The target is a bacterial protein containing a DUF982 domain, a domain of unknown function, and the sequence used here may be only part of the whole protein. Its binding site spans strand, helix and loop surfaces.

Target sequence: MDPDRRRSAPQPRVSIVPETQGFAIYVDKELVLAVPDELDAHHWAKHVVECVNAGETRAAVIRQQLPRVCEAARRHNLHTGYYPSEP

The binder is a 124-residue nanobody (VHH), numbered sequentially along the chain rather than by an antibody scheme.

Starting nanobody: QVQLQQSGGGLVQAGGSLRLSCAASGRTFGLALMGWFRQAPGKEREFVGGINWVGGSTTYADSVRGRFTISRDDAKATVYLQMNSLKPEDTAVYYCATTRFLYKGFKESNFNIWGQGTQVTVSS

Folding the sequences together gives this model.
Amino acid sequence: MDPDRRRSAPQPRVSIVPETQGFAIYVDKELVLAVPDELDAHHWAKHVVECVNAGETRAAVIRQQLPRVCEAARRHNLHTGYYPSEP
Amino acid sequence: QVQLQQSGGGLVQAGGSLRLSCAASGRTFGLALMGWFRQAPGKEREFVGGINWVGGSTTYADSVRGRFTISRDDAKATVYLQMNSLKPEDTAVYYCATTRFLYKGFKESNFNIWGQGTQVTVSS
């Protein structure tokens, strides 16, 4: 098989799976959260990837960390493309 | 499937307080939003307040802001609505509702799982 596989690009651990009413975000095969809009799914998945890159792969733990990651990105004026506080 | 069991409510004099509870049971993993709505006789159901499970932020309708407070107990998958300084116009059937999808807001149509309702009556 091709030995040209990059060392820093392993098999994807974070996936976005379309569903009837939205998009579910998984780490490996465990659900983290679901969102109704595809753009929001990609933006939330970016934060999930940040958690995985930091070494955490347990979906329930990642879900608990997402509020802090999202707030930290906002505080540092990092673009997340999503602000979940509208009525 | 997820079910919501409401408790609390009843009759209270104006100026009084009540705490409503909404306990989720079943497959509660992954619930994203919990909202409180109310319907007075002859009126449409209206938003009261809600909480985002993925951040804990809360949002309130203007008519209850400063008087009502939402809190949660993650271990029990339960959300509470503390209602203070109650007024006769707060009289209504109160409903909690939830959804698995992290919508950006608390529009009634975003919620597909509803509690059974509980009556709150505030007398003059």

All structures and outcomes described here come from computational prediction of the interface, not from experiment.

On the target, the site includes strand residues Glu19, Gly22, Leu31, Ala34 and Val35, helical residues Trp44, Arg63, Leu66 and Pro67, and loop residues Gln21, Pro36, Tyr82, Glu86 and Pro87. The nanobody's CDR1 meets target Leu31 and Arg63, while its CDR2 rests on the helices. CDR3 runs along the strands and loops, where binder Arg100 and Lys104 form salt bridges with target Glu19 and Asp40, respectively. Each mutant is compared with the parent sequence, meaning the best design up to that point.

## Mutant 1: position 101

The CDR3 replacement p.Phe101Tyr gives a better predicted binder. Phenylalanine packs against target Gln21, Gly22, Ala34, Val35 and Pro36. Tyrosine preserves all of this and adds a hydrogen bond to target Glu19. The likely lesson is that a hydroxyl can engage a nearby carboxylate without sacrificing the fit of the ring. This mutant becomes the parent sequence.

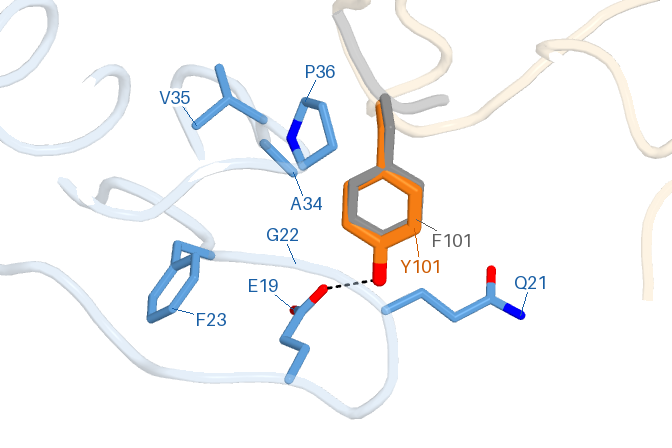
The p.Phe101Tyr site, with the old side chain in gray, the new one in orange, and target residues including Glu19, Gln21 and Pro36 in blue. Dashes in these pictures mark polar contacts in a single prediction; a bond that most other predictions lack is treated as absent in the text.

## Mutant 2: position 29

In CDR1, p.Phe29Gly is expected to reduce affinity sharply. The parent's phenylalanine lies against target Leu31, a hydrophobic pairing, whereas the mutant cannot be placed on the target with confidence. Glycine removes the side chain and loosens the backbone, and either effect could be responsible. Phe29 stays.

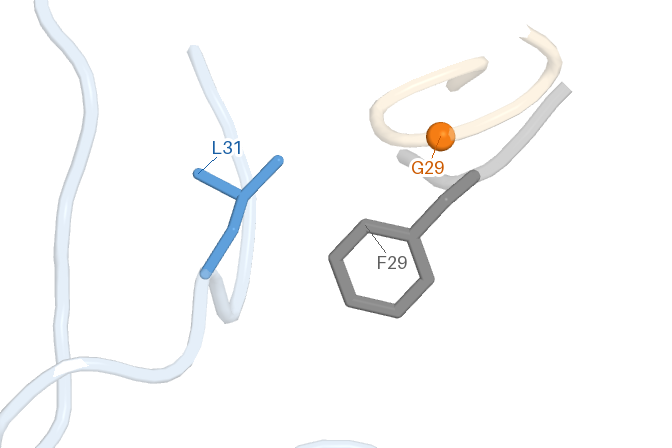
The p.Phe29Gly mutant overlaid on the parent's pose, near target Leu31.

## Mutant 3: position 29

With p.Phe29Asn, the modelled interaction gets much weaker. Again no reliable binding arrangement emerges. Asparagine is less flexible than glycine, but its small polar amide is a poor partner for target Leu31. Together, the two mutants suggest that the missing hydrophobic bulk is what matters, and the parent is kept.

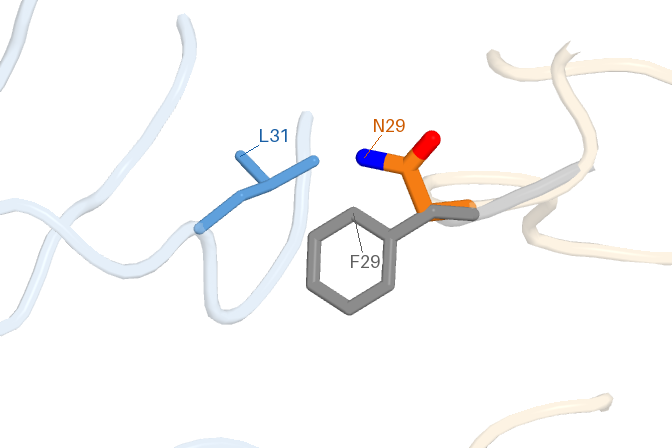
The p.Phe29Asn mutant superposed on the parent's pose, beside target Leu31.

## Mutant 4: position 55

The CDR2 replacement p.Gly55Leu is predicted to be strongly deleterious. Glycine only grazes target Pro67, and the leucine mutant has no dependable pose from which to read new contacts. The loop, as it stands in this parent, may not accommodate the extra bulk. The replacement is not adopted.

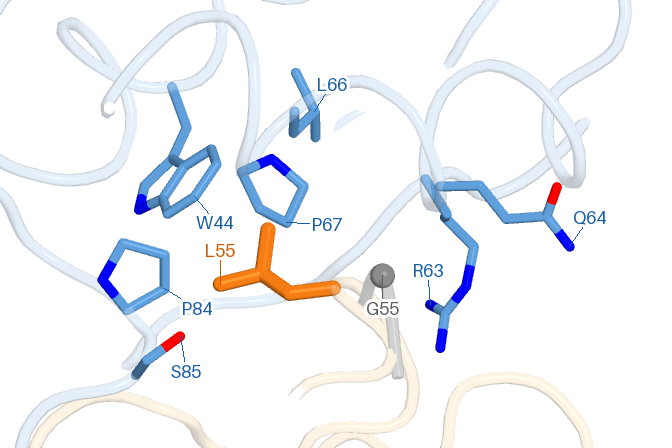
The p.Gly55Leu mutant laid onto the parent's pose, with target Trp44, Leu66 and Pro67.

## Mutant 5: position 106

Introducing p.Phe106Ile in CDR3 makes a far poorer predicted binder. Phenylalanine packs against target Pro87, but isoleucine holds no consistent target contact and the nanobody shifts. Aromatic faces stack well on proline rings, which a shorter, branched side chain probably cannot imitate. The parent keeps Phe106.

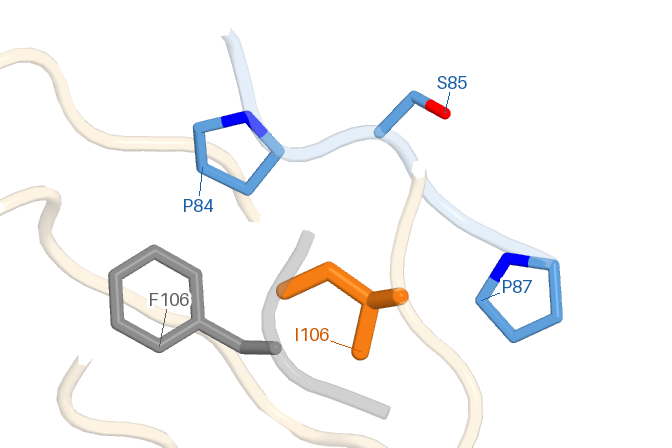
Close-up of p.Phe106Ile with target Pro84, Ser85 and Pro87.

## Mutant 6: position 103

A large drop in affinity is expected from p.Tyr103Leu, also in CDR3. Tyrosine rests on target Pro36, another pairing of an aromatic ring with proline. With leucine, the placement of the nanobody becomes uncertain, so hydrophobic character alone seems insufficient here. Tyr103 is retained.

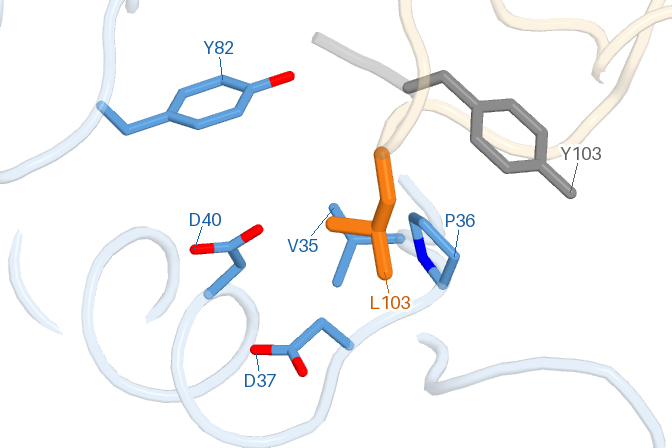
The p.Tyr103Leu mutant overlaid on the parent's pose, near target Val35, Pro36 and Asp37.

## Mutant 7: position 104

The modelled interaction weakens greatly with p.Lys104Tyr. In the current parent, this CDR3 lysine packs against target Tyr82, while the mutant yields no trustworthy pose. A rigid, neutral ring may be a poor substitute for a flexible, positively charged chain near the acidic target residues Asp40 and Glu86. The parent is unchanged.

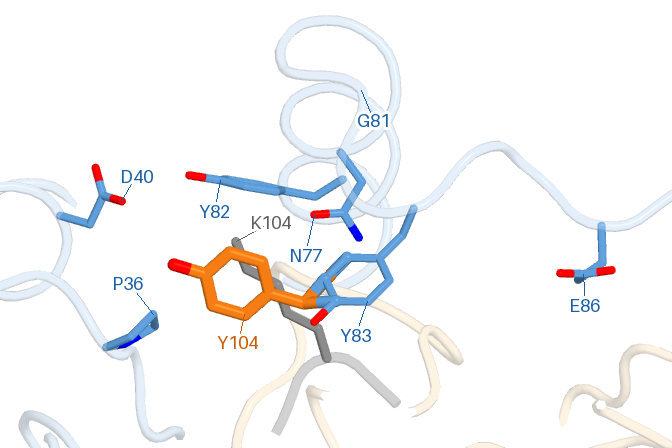
Close-up of p.Lys104Tyr with target Asp40, Tyr82 and Glu86.

## Mutant 8: position 53

In CDR2, p.Trp53Leu is predicted to be beneficial. Both side chains merely brush target Arg63, so the direct contact does not explain the gain. Elsewhere, binder Leu33 and Asn52 begin to pack against target Pro87, which hints that the smaller residue lets its surroundings settle differently. The new parent sequence carries Leu53 and Tyr101.

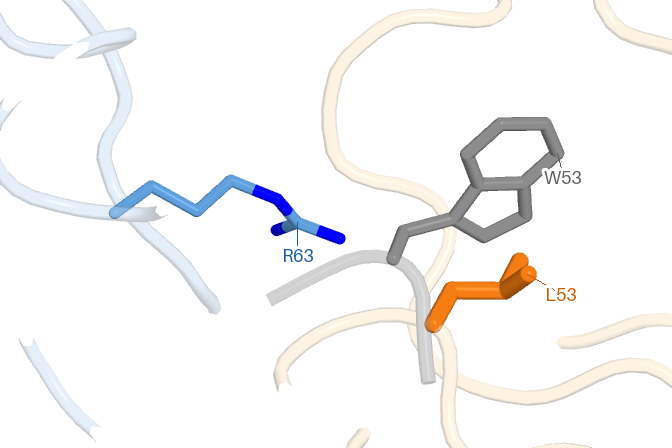
Close-up of p.Trp53Leu beside target Arg63.

## Mutant 9: position 101

The replacement p.Tyr101Ile is expected to reduce affinity substantially. Isoleucine still touches target Gln21, Val35 and Pro36, but gives up the packing on Gly22 and Ala34 and the hydrogen bond to Glu19. The pose moves, binder Arg100 loses its salt bridge, and binder Leu33 and Asn52 leave target Pro87. The ring at 101 thus appears to position its neighbors too, and tyrosine stays.

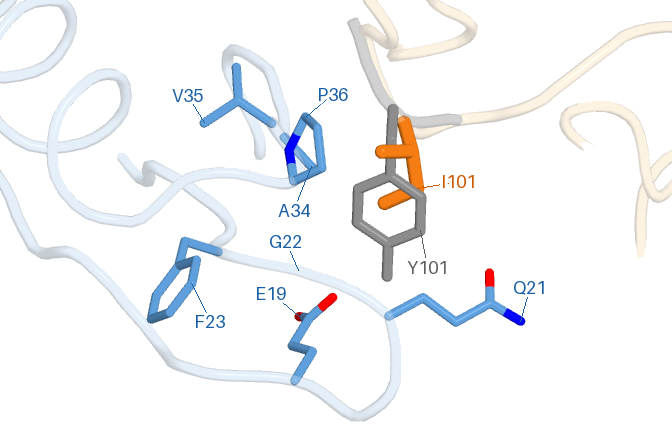
Close-up of p.Tyr101Ile with target Glu19, Gln21, Gly22, Ala34 and Pro36.

## Mutant 10: position 54

A poorer predicted binder results from p.Val54Tyr in CDR2. In this parent, valine packs against target Pro67. Tyrosine instead lies against target Leu33 and Arg63, hydrogen bonding to Arg63 and to the backbone of target Val32. Meanwhile, binder Leu33 and Asn52 lose target Pro87. The new hydrogen bonds apparently do not repay the lost packing, so Val54 remains.

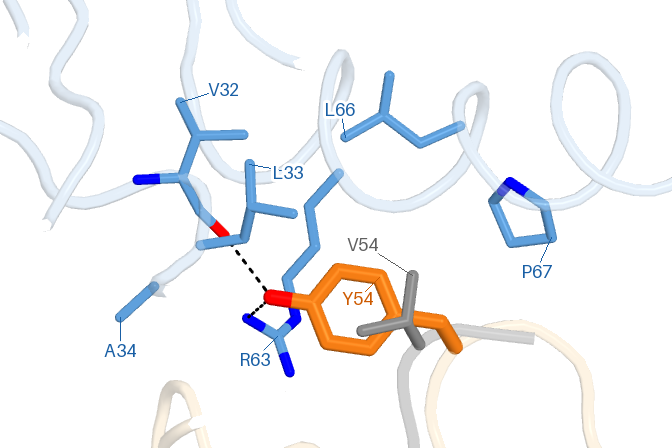
Close-up of p.Val54Tyr with target Val32, Leu33, Arg63 and Pro67.

## Mutant 11: position 53

The effect of p.Leu53Tyr is predicted to be about neutral. Tyrosine, like leucine, makes only glancing contact with target Arg63. The nanobody shifts: binder Leu33 and Asn52 release target Pro87, while binder Phe47, Asn52 and Thr59 pack against target Pro87, Pro84 and Glu86, respectively. These exchanges seem to balance, and the parent keeps Leu53.

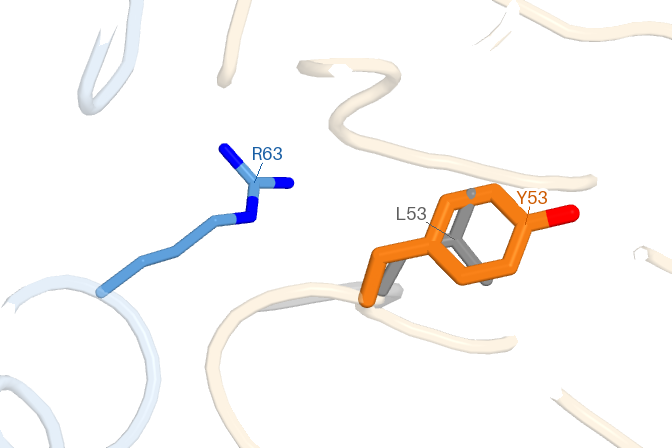
Close-up of p.Leu53Tyr beside target Arg63.

## Mutant 12: position 29

Repeated in the parent that carries Leu53, p.Phe29Gly is again predicted to be strongly deleterious. The ring that packs against target Leu31 is gone, and no convincing pose is found. The change in CDR2 has evidently not relieved the dependence on Phe29, which is retained.

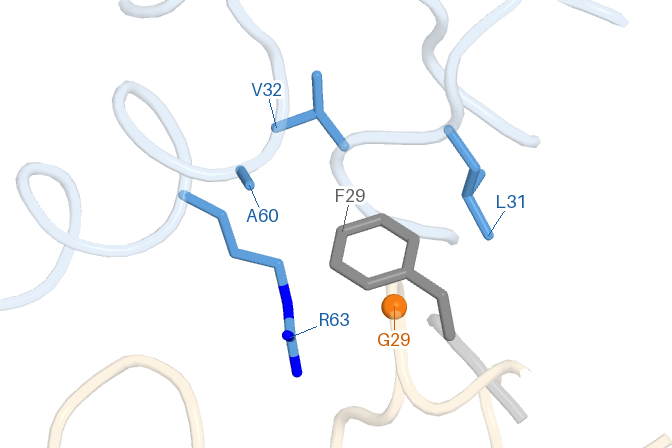
Close-up of p.Phe29Gly with target Leu31, Val32, Ala60 and Arg63.

## Mutant 13: position 101

With p.Tyr101Ser, the modelled interaction becomes far weaker, and the complex cannot be placed reliably. Serine has a hydroxyl, but is presumably too short to reach target Glu19 or cover the surface from Gln21 to Pro36. Tyrosine's hydroxyl therefore seems useful because a ring holds it in place. The parent stands.

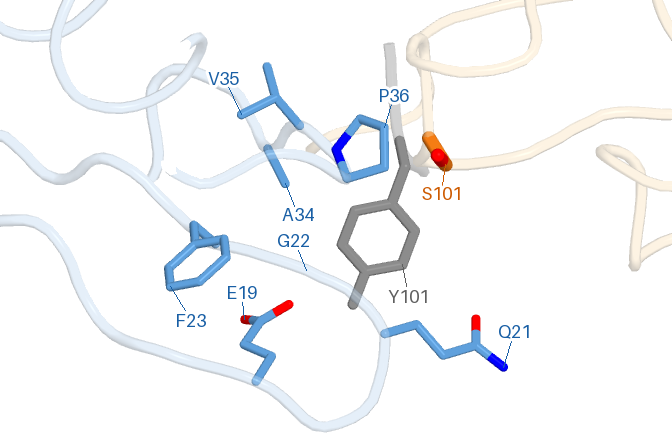
The p.Tyr101Ser mutant superposed on the parent's pose, with target Glu19, Gln21, Ala34 and Pro36.

## Mutant 14: position 104

The replacement p.Lys104Val produces a much poorer predicted binder. In this parent, lysine only skims target Asp40, Ser85, Glu86 and Pro87, yet the valine mutant has no well-defined pose. Such light contacts do not account for the loss, although lysine's charge or its influence on loop shape might. Lys104 is kept.

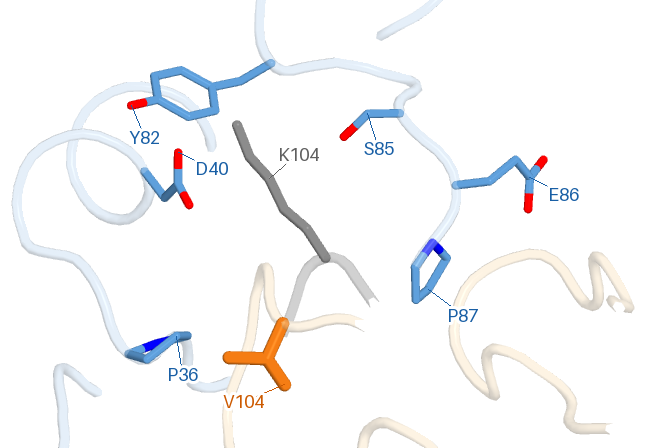
The p.Lys104Val mutant overlaid on the parent's pose, near target Asp40, Tyr82 and Glu86.

## Mutant 15: position 100

In CDR3, p.Arg100His is expected to lower affinity greatly. Arginine forms a salt bridge with target Glu19, whereas histidine, shorter and mostly uncharged at neutral pH, finds no stable partner. The nanobody moves, and binder Leu33, Asn52 and Phe106 all lose target Pro87. The salt bridge probably helps fix the whole orientation, and Arg100 stays.

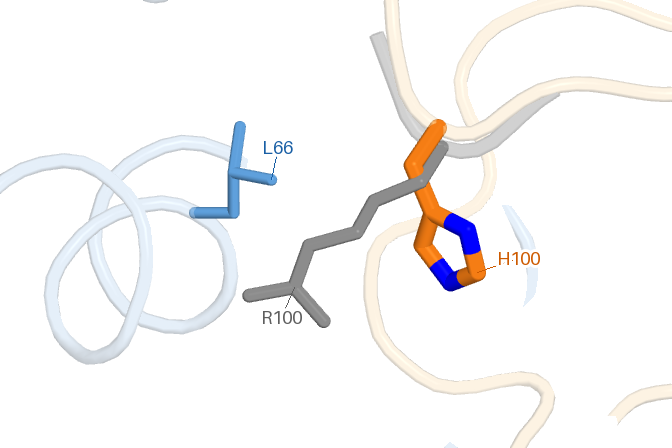
The p.Arg100His site, with the parent laid onto the mutant's pose near target Leu66.

## Mutant 16: position 55

Tried now alongside Leu53, p.Gly55Leu is expected to enhance affinity. Where glycine hardly reaches target Pro67, leucine packs against Trp44, Pro67 and Cys70, a nonpolar helical patch well suited to it. Binder Val54 trades target Pro67 for Trp44 and Leu66, while binder Leu33 and Asn52 let go of target Pro87.

This design differs from mutant 4 only at position 53, so the effect of Leu55 depends on that neighbor. Removing the bulky tryptophan may give CDR2 room to adjust. This mutant becomes the parent sequence.

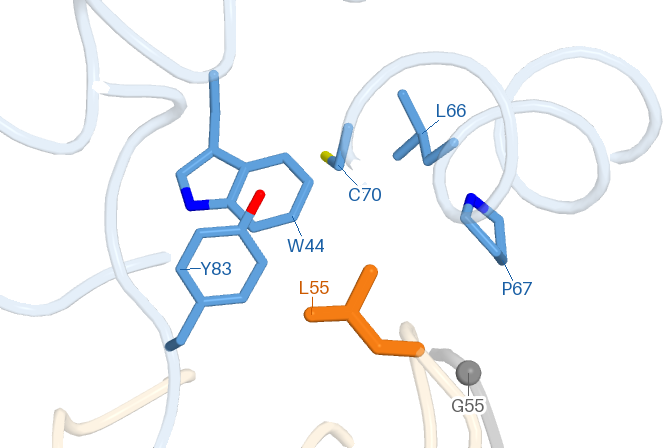
Close-up of p.Gly55Leu with target Trp44, Leu66, Pro67 and Cys70.

## Mutant 17: position 104

The replacement p.Lys104Gln is predicted to be highly deleterious. Lysine packs against target Tyr82 in this parent, whereas glutamine lies against target Pro36. The pose shifts, pulling binder Val54 and Leu55 off target Trp44. Glutamine is flexible and polar but neutral, like tyrosine and valine in lacking charge, so lysine's positive charge may be what counts. The parent is retained.

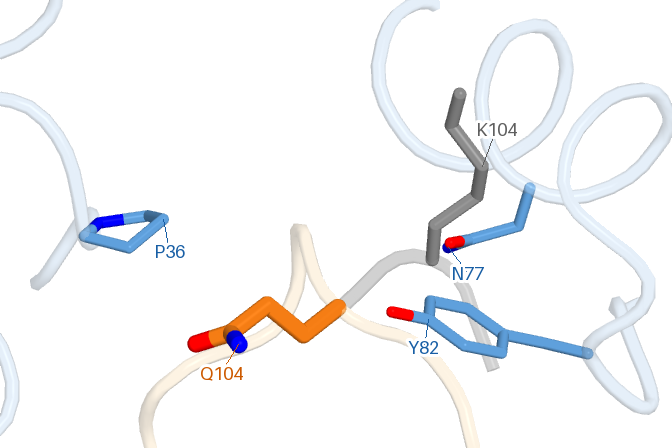
The p.Lys104Gln site, with the parent laid onto the mutant's pose near target Pro36, Asn77 and Tyr82.

## What the target favors

The best design is mutant 16, which combines p.Trp53Leu, p.Gly55Leu and p.Phe101Tyr. It is a far better predicted binder than the starting nanobody, and its interface is modelled with confidence.

Final sequence: QVQLQQSGGGLVQAGGSLRLSCAASGRTFGLALMGWFRQAPGKEREFVGGINLVLGSTTYADSVRGRFTISRDDAKATVYLQMNSLKPEDTAVYYCATTRYLYKGFKESNFNIWGQGTQVTVSS

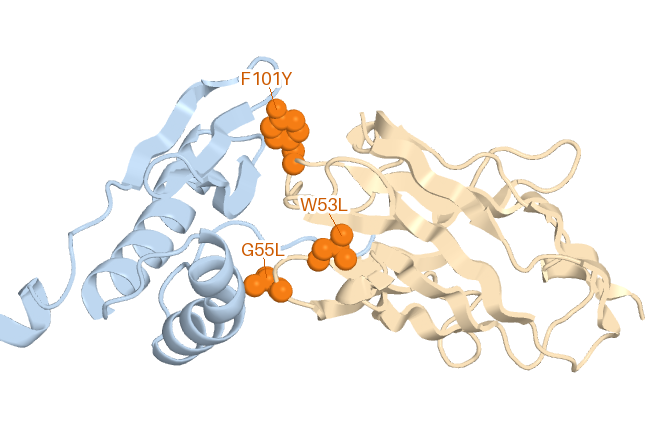
The whole final complex, with the target in pale blue, the binder in pale orange, and side chains that differ from the start as orange spheres.

In CDR3, the predictions favor Arg100 and Tyr101 converging on target Glu19, with the tyrosine ring covering Gln21, Gly22, Ala34 and Val35. Binder Leu102, never varied, pairs its backbone with target Ala34 and packs against Trp44. An aromatic ring is preferred at 103, against target Pro36, and lysine at 104, beside target Tyr82.

In CDR2, the predictions favor aliphatic side chains, Val54 and Leu55, on the hydrophobic surface around target Trp44, provided that Leu55 is accompanied by leucine rather than tryptophan at 53. In CDR1, the backbone of binder Leu31 hydrogen bonds to target Arg63. Phe29 and Phe106 are not among the main final contacts, but every replacement tried for them is predicted to be very costly.

The models argue against exchanging the rings at 29, 101, 103 and 106 for smaller side chains, removing the charge at 100 or 104, or giving up the packing of Val54 for a tyrosine's hydrogen bonds.